Substitutions in a nanobody directed at a bacterial radical SAM protein

The target was a bacterial radical SAM core domain-containing protein, possibly a single domain of it: MNTKPIKGTREWAVAEINCSLGCPNDCRYCYARAAALRSGKIAGPGEWKECVVLAQDPALAARRYGGQIMFPSVHDIVEENIDASVKLLKSLLGAGNRVLIVSKPRLACIKSLCAELVEFRDNIQFRFTITARDDAILRFWEPGAPSYRERVASLEYAFAHGFTTSVSVEPMLDFPDVVAMVYQLLPYVSATVWLGKMNKIDERIRTDSARTEEEIARIKKGQADKNICALYHQLKELAQIRWKESIKSVVGLPLVQEPGLDI

The starting binder was a nanobody (VHH): QVQLQESGGGLVQPGGSLRLSCAASGSISSFDGLGWYRQAPGKQRELVAAITSSGATNYADSVKGRFTISRDNAKNTVYLQMNSLKPEDTAVYYCTAIFASLPKMYWGQGTQVTVSS

Co-folded model of the target and the binder:
Amino acid sequence: MNTKPIKGTREWAVAEINCSLGCPNDCRYCYARAAALRSGKIAGPGEWKECVVLAQDPALAARRYGGQIMFPSVHDIVEENIDASVKLLKSLLGAGNRVLIVSKPRLACIKSLCAELVEFRDNIQFRFTITARDDAILRFWEPGAPSYRERVASLEYAFAHGFTTSVSVEPMLDFPDVVAMVYQLLPYVSATVWLGKMNKIDERIRTDSARTEEEIARIKKGQADKNICALYHQLKELAQIRWKESIKSVVGLPLVQEPGLDI
Amino acid sequence: QVQLQESGGGLVQPGGSLRLSCAASGSISSFDGLGWYRQAPGKQRELVAAITSSGATNYADSVKGRFTISRDNAKNTVYLQMNSLKPEDTAVYYCTAIFASLPKMYWGQGTQVTVSS
Repeated sequence: MNTKPIKGTREWAVAEINCSLGCPNDCRYCYARAAALRSGKIAGPGEWKECVVLAQDPALAARRYGGQIMFPSVHDIVEENIDASVKLLKSLLGAGNRVLIVSKPRLACIKSLCAELVEFRDNIQFRFTITARDDAILRFWEPGAPSYRERVASLEYAFAHGFTTSVSVEPMLDFPDVVAMVYQLLPYVSATVWLGKMNKIDERIRTDSARTEEEIARIKKGQADKNICALYHQLKELAQIRWKESIKSVVGLPLVQEPGLDI
Repeated sequence: QVQLQESGGGLVQPGGSLRLSCAASGSISSFDGLGWYRQAPGKQRELVAAITSSGATNYADSVKGRFTISRDNAKNTVYLQMNSLKPEDTAVYYCTAIFASLPKMYWGQGTQVTVSS
């Protein structure tokens, strides 16, 4: 029996499914990139940007899980992997799974998913990662990822086509603007908005410039415990808001003990 | 500055209907979304229905098929038609507005809806 608190992707899902190695978004805070560098799966940071579609295990693609599954968890859905993503998702959904689809959304990819997966709509929840409204902040932290406008357009598209929509604000890249951004997104959210801190900053972020040092200091200041408590009190009355473990532990909320509860 | 005023609440028997109205005043030039939230005592504010500037709608699962949000742009008014009301729908209902150009969510004062025999 696992007695440790559930955190990370297991707050959302009982299993994680992926179809590629690497991610063109090349986010500075990406835990999957950091893990790939440590394990030697990639020789240097330039390799991470190359999205390599992996052969799928047919047994994994046909498996039915005992709860919500997450696709993907270590990459985003991008043009390089959209065809593989659609194929894998059709197999998982056809086996009767409920799938949480997580990505920093690219509009063309989301349009393709909505068109190809319409028959499975009742078993799909989209969770789009939208971490700031300021594109200069996004370009620094998420250099290959879509603009704020494109992420919002993707959210609006999925919502307008009858899919369950949710948002992940993890990490919060522009802390003073988070509440205003959440309010702007709520009309297009049929499920939840998740908020979370940038985790393991000293472990995951290469300090490669004075600009990076300034940004790290800004992030740390913004997500200090006092500010997290204030954020919690501002939003706690809205039933749509969910808190990642990094915030639950600061504000004293009960931590989840079983994976995949999405709470 | 935008002000929102709800009307149309009241006491109704289970199975009955009400129509809520929300008149907007002030400097409205555009909005991303208009909507209705509700709050029962001791509960969080939950989304009931929203309508976007493009006309797309969002409904809480608990009200789908029973409630309809609509708007009349000429009158600066949003409506919530509530049919087949249940005791669980008892709450204060708040009109809301969200604008891309403004950094806040606007709330009305609320109107009480009570569903009781």

The site comprised helical residues, including Phe159, Ala160 and Tyr183, and loops around Pro187 to Ser190 and Leu238 to Gln240. In the binder's CDR2, Thr52 lay against target Tyr188, while Asn58 rested on Phe159 and Ser190 and hydrogen-bonded to the backbone of Val189. Ile98 and Met105 of CDR3 met target Tyr183, and framework residues engaged the loop around Leu238. Numbering is sequential along each chain and follows no antibody scheme. All structures and binding outcomes described here were computed, and none was measured.

The first round combined D32L+T52R, and the predicted effect was strongly negative. Binder Asp32 had grazed target Pro187 and Tyr188, and Thr52 had rested on the tyrosine, but the variant could not be placed reliably on the target. A long, charged arginine may have crowded this loop, although the removal of the aspartate could also have been responsible.

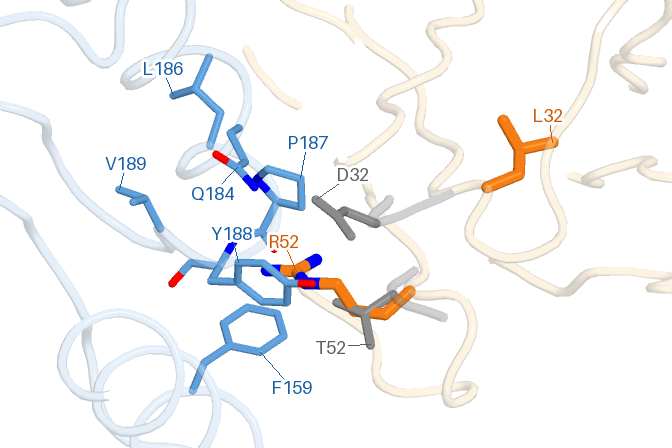
D32L+T52R is overlaid on the earlier pose near target Pro187 and Tyr188, with old side chains in gray, new ones in orange and target residues in blue. Here and below, any dashes link polar atoms that lie close in one sampled model; the text goes by what most predictions agree on, which may be fewer bonds.

T52Y+P103V was also far inferior by the score. It put a large ring in place of the threonine beside target Tyr188 and replaced a CDR3 proline that had only brushed target Ala180. Again no dependable pose emerged. Excess bulk at position 52 was a plausible common cause, but neither round isolated it.

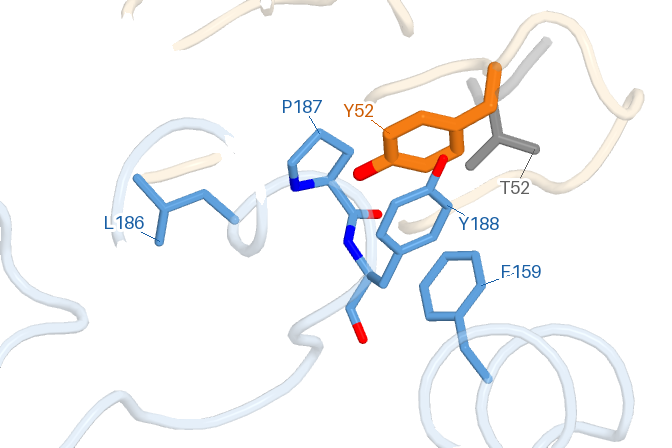
T52Y is superimposed on the earlier pose beside target Phe159, Pro187 and Tyr188.

For N58K+L102E, the predicted effect was neutral, and the starting design remained the parent sequence. Lys58 still lay against target Phe159 and Ser190 but lacked the asparagine's hydrogen bond to the Val189 backbone. Position 102 made no lasting contact as either leucine or glutamate. A new hydrogen bond from binder Gln39 to target Glu237 may have offset the loss.

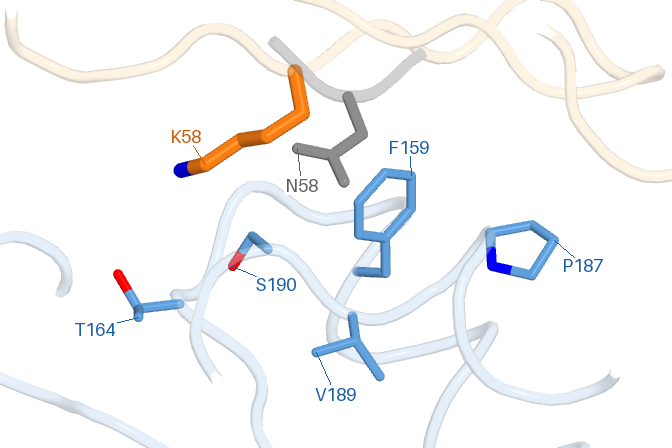
N58K is shown with target Phe159, Val189 and Ser190.

The next round, T57I+K104R, was far superior by the score and gave the new parent sequence. Direct contacts did not explain the gain: before and after, position 57 only skimmed target Phe159, and position 104 only skimmed Tyr183. Elsewhere, hydrogen bonds formed from binder Ser53 to target Tyr188, from Asn58 to the Pro187 backbone and from Gln39 to Glu237, while Asn58 drew away from Ser190. The pair may have seated CDR2 better against the target loop, but neither substitution could be credited alone.

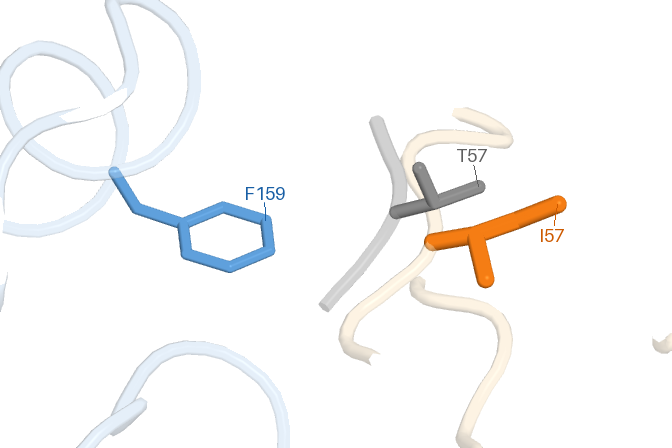
T57I is shown beside target Phe159.

N58R had a strongly negative predicted effect. Binder Asn58 had hydrogen-bonded to the backbone of target Pro187 and Val189. Arginine stayed against Phe159 but bonded to Ser190 instead. The binder also lost the Ser53 and Gln39 hydrogen bonds and the contact of Tyr37 with target Leu238. A short amide probably suited the loop backbone better than a long cation. Lysine had been tolerated earlier, but alongside another substitution and in a parent sequence with less of this network to lose.

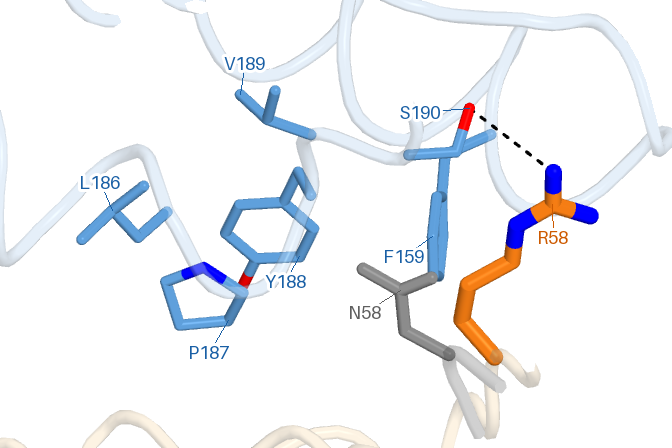
N58R is shown among target Phe159, Pro187, Val189 and Ser190.

By the score, S53F was far inferior to the parent sequence. The binder's serine had hydrogen-bonded to target Tyr188, whereas phenylalanine, which has no hydroxyl, found no stable contact. Binder Asn58 also lost its bond to the Pro187 backbone, suggesting that the disturbance spread along CDR2.

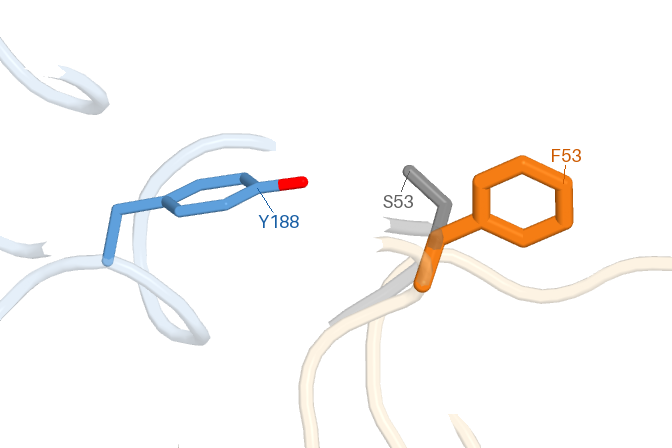
S53F is shown with target Tyr188.

With I98M, the predicted effect was negative. Methionine lay against target Tyr183 and Pro187 as isoleucine had, but the bond from binder Ser53 to Tyr188 disappeared. Both side chains are hydrophobic, so the difference may have come from shape, with the stiffer, branched isoleucine holding the surfaces in better register.

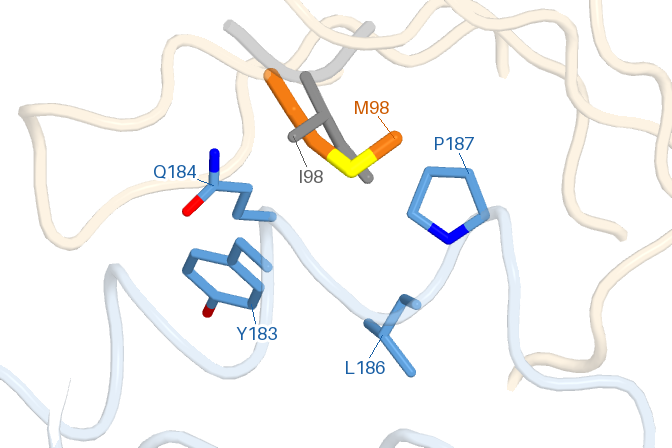
I98M is shown against target Tyr183 and Pro187.

G33D came next and was far inferior by the score. Binder Gly33 had made only glancing contact with target Pro187, and the aspartate variant yielded no trustworthy pose. Glycine allows close approach, so a plausible explanation was that a carboxylate found neither room nor a polar partner beside the proline ring.

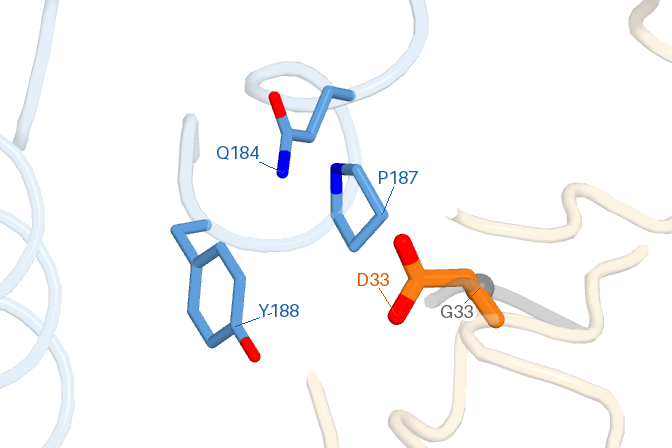
G33D is overlaid on the earlier pose near target Gln184, Pro187 and Tyr188.

The predicted effect of S53V was strongly negative. Valine remained just within reach of target Tyr188, but its nonpolar side chain could not reproduce the serine's hydrogen bond. The bond from binder Gln39 to target Glu237 was lost as well. Since valine and phenylalanine both fared badly, the missing hydroxyl seemed a likelier cause than bulk alone.

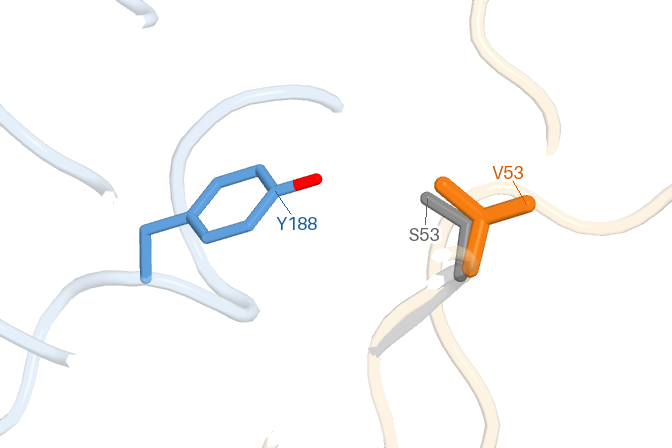
S53V is shown next to target Tyr188.

The pair S53G+A100L was far inferior by the score. Glycine reduced the hydrogen bond with target Tyr188 to a faint contact. In CDR3, Ala100 had grazed target Arg133 and Gln184, and the larger leucine settled against Gln184. The result was consistent with a need for the serine, although the leucine's own contribution could not be separated.

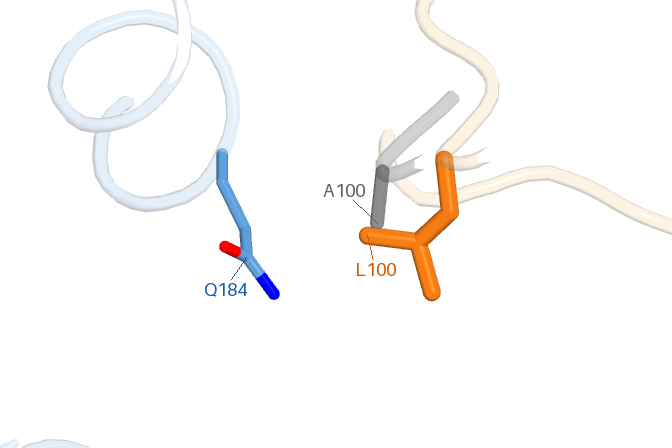
A100L is shown beside target Gln184.

A round with S53N+I98L gave a strongly negative predicted effect. Binder Leu98 preserved the isoleucine's contacts with target Tyr183 and Pro187, but Asn53 made no persistent contact in place of the serine's bond to Tyr188. Polarity alone was apparently insufficient at position 53, perhaps because reach and geometry also mattered. Altered branching at position 98 may have added to the cost.

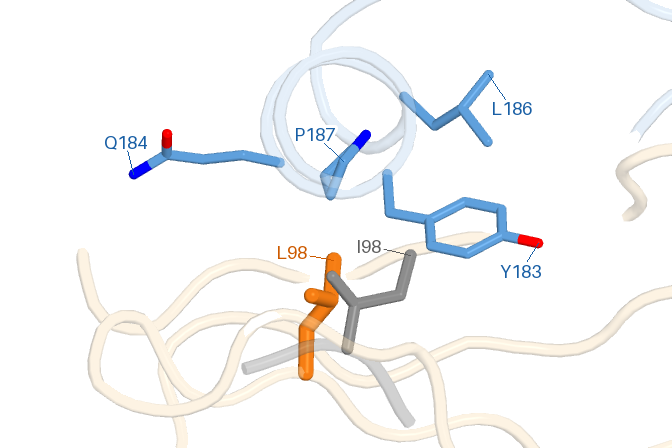
I98L is shown with target Tyr183, Leu186 and Pro187.

T52V was inferior by the score. Valine has nearly the shape of threonine, with a methyl in place of the hydroxyl, and it retained the contacts with target Pro187 and Tyr188. However, neighboring Ser53 lost its bond to Tyr188, and a new bond from the backbone of binder Ala100 to target Arg133 evidently did not compensate. The threonine hydroxyl may have helped to organize CDR2.

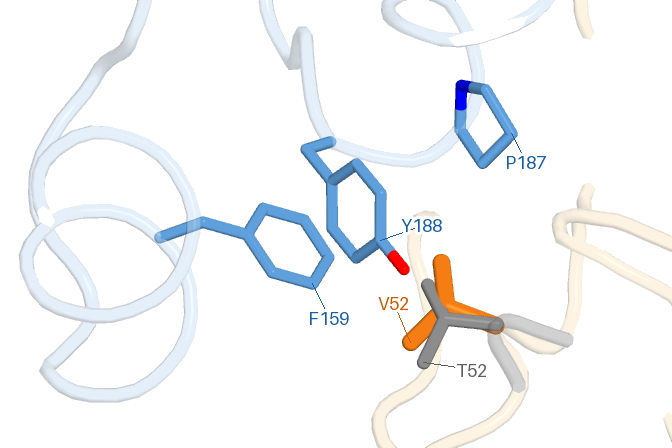
T52V is shown among target Phe159, Pro187 and Tyr188.

R104N left the score essentially unchanged and was not carried forward. Like arginine, asparagine only brushed target Tyr183, while binder Met105 gained a contact with target Leu186. A positive charge at position 104 therefore seemed unnecessary. The earlier gain from T57I+K104R may have owed more to the isoleucine, or to removing lysine, than to arginine itself.

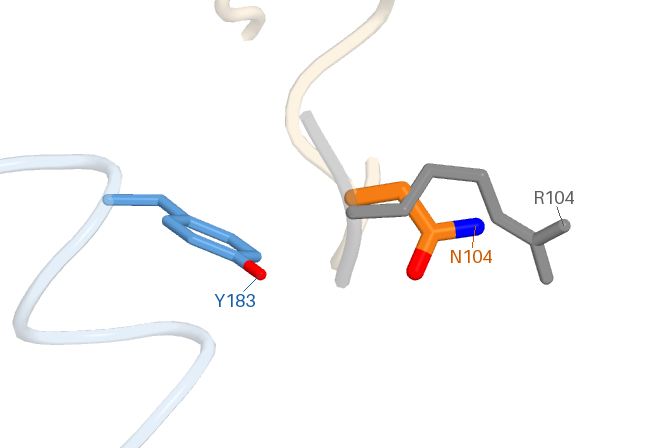
R104N is shown near target Tyr183.

For T52G, the predicted effect was strongly negative. Without a side chain, position 52 kept only slight contact with target Pro187 and Tyr188. Binder Ala50 now met Pro187, Leu47 met Gln240, and the Ser53 backbone bonded to Tyr188, but the bonds from Asn58 to Pro187 and from Gln39 to Glu237 were lost. Taken with the valine result, this suggested that threonine contributed both its volume and its hydroxyl.

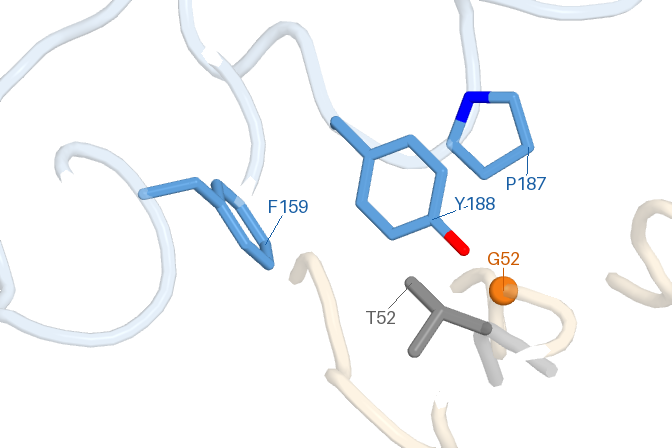
T52G is shown with target Phe159, Pro187 and Tyr188.

P103E was superior by the score and entered the parent sequence. Proline had rested on target Ala180, whereas the longer glutamate reached both Ala180 and Tyr183, and the binder moved on the target. Binder Thr52 gained contact with Phe159, Ala56 with Ala160 and Leu47 with Ser190. In exchange, binder Tyr37 left Leu238, and Gln39 and Gln44 lost their bonds to Glu237 and the Lys236 backbone, respectively. Glu103 formed no salt bridge, so its reach, or the backbone freedom gained by removing proline, was a likelier explanation than charge.

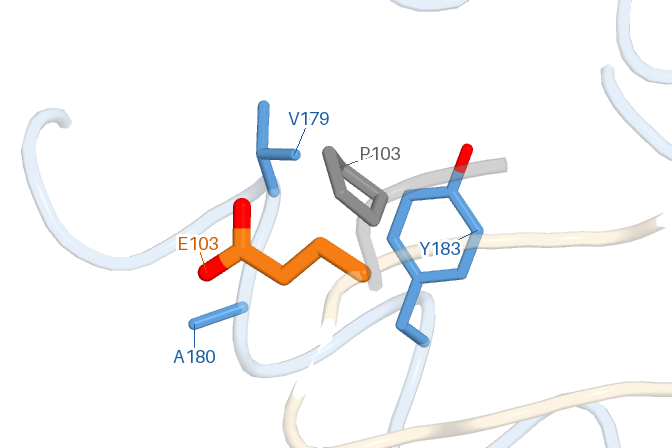
P103E is shown near target Val179, Ala180 and Tyr183, with the old binder overlaid on the new pose.

The best design thus carried T57I+P103E+K104R and was far superior to the start by the score: QVQLQESGGGLVQPGGSLRLSCAASGSISSFDGLGWYRQAPGKQRELVAAITSSGAINYADSVKGRFTISRDNAKNTVYLQMNSLKPEDTAVYYCTAIFASLERMYWGQGTQVTVSS

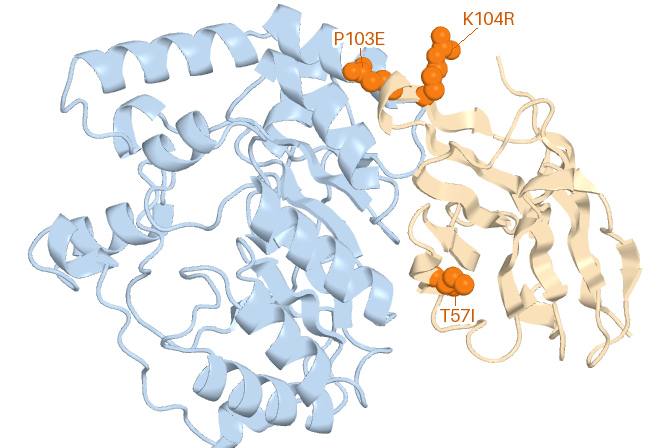
The whole final complex is shown with the target in pale blue, the binder in pale orange and the side chains of T57I+P103E+K104R as orange spheres.

In this confidently modelled interface, binder Ala50, Thr52, Ala56 and Asn58 gathered around target Phe159. Thr52 also met Tyr188, and Asn58 now bonded to the backbone of Phe159 and Phe163. In CDR3, Ile98 lay on target Leu186 and Pro187, and Met105 on Leu238 and Gln240. From the framework, Tyr37 and Gln44 hydrogen-bonded to target Gln240 and Arg242, respectively, and Lys64 formed a salt bridge with Asp122. Like charges remained close, with binder Asp61 near target Asp122 and Lys64 near Arg121.

For this target, the predictions favored a compact CDR2 with short polar side chains facing Phe159 and the Tyr188 loop: threonine at 52, asparagine at 58 and serine at 53, although the serine's hydrogen bond was not among the final contacts. They favored branched, hydrophobic isoleucine at 98 and glutamate over proline at 103, against the helix bearing Ala180 and Tyr183. Ile57 and Arg104 were favored as a pair, with position 104 also accepting asparagine. The predictions argued against replacing Ser53, stripping the hydroxyl or side chain from Thr52, and introducing aspartate at 33, arginine at 58 or methionine at 98. Bulky residues at 52 also appeared unfavorable, although they were tried only in combination.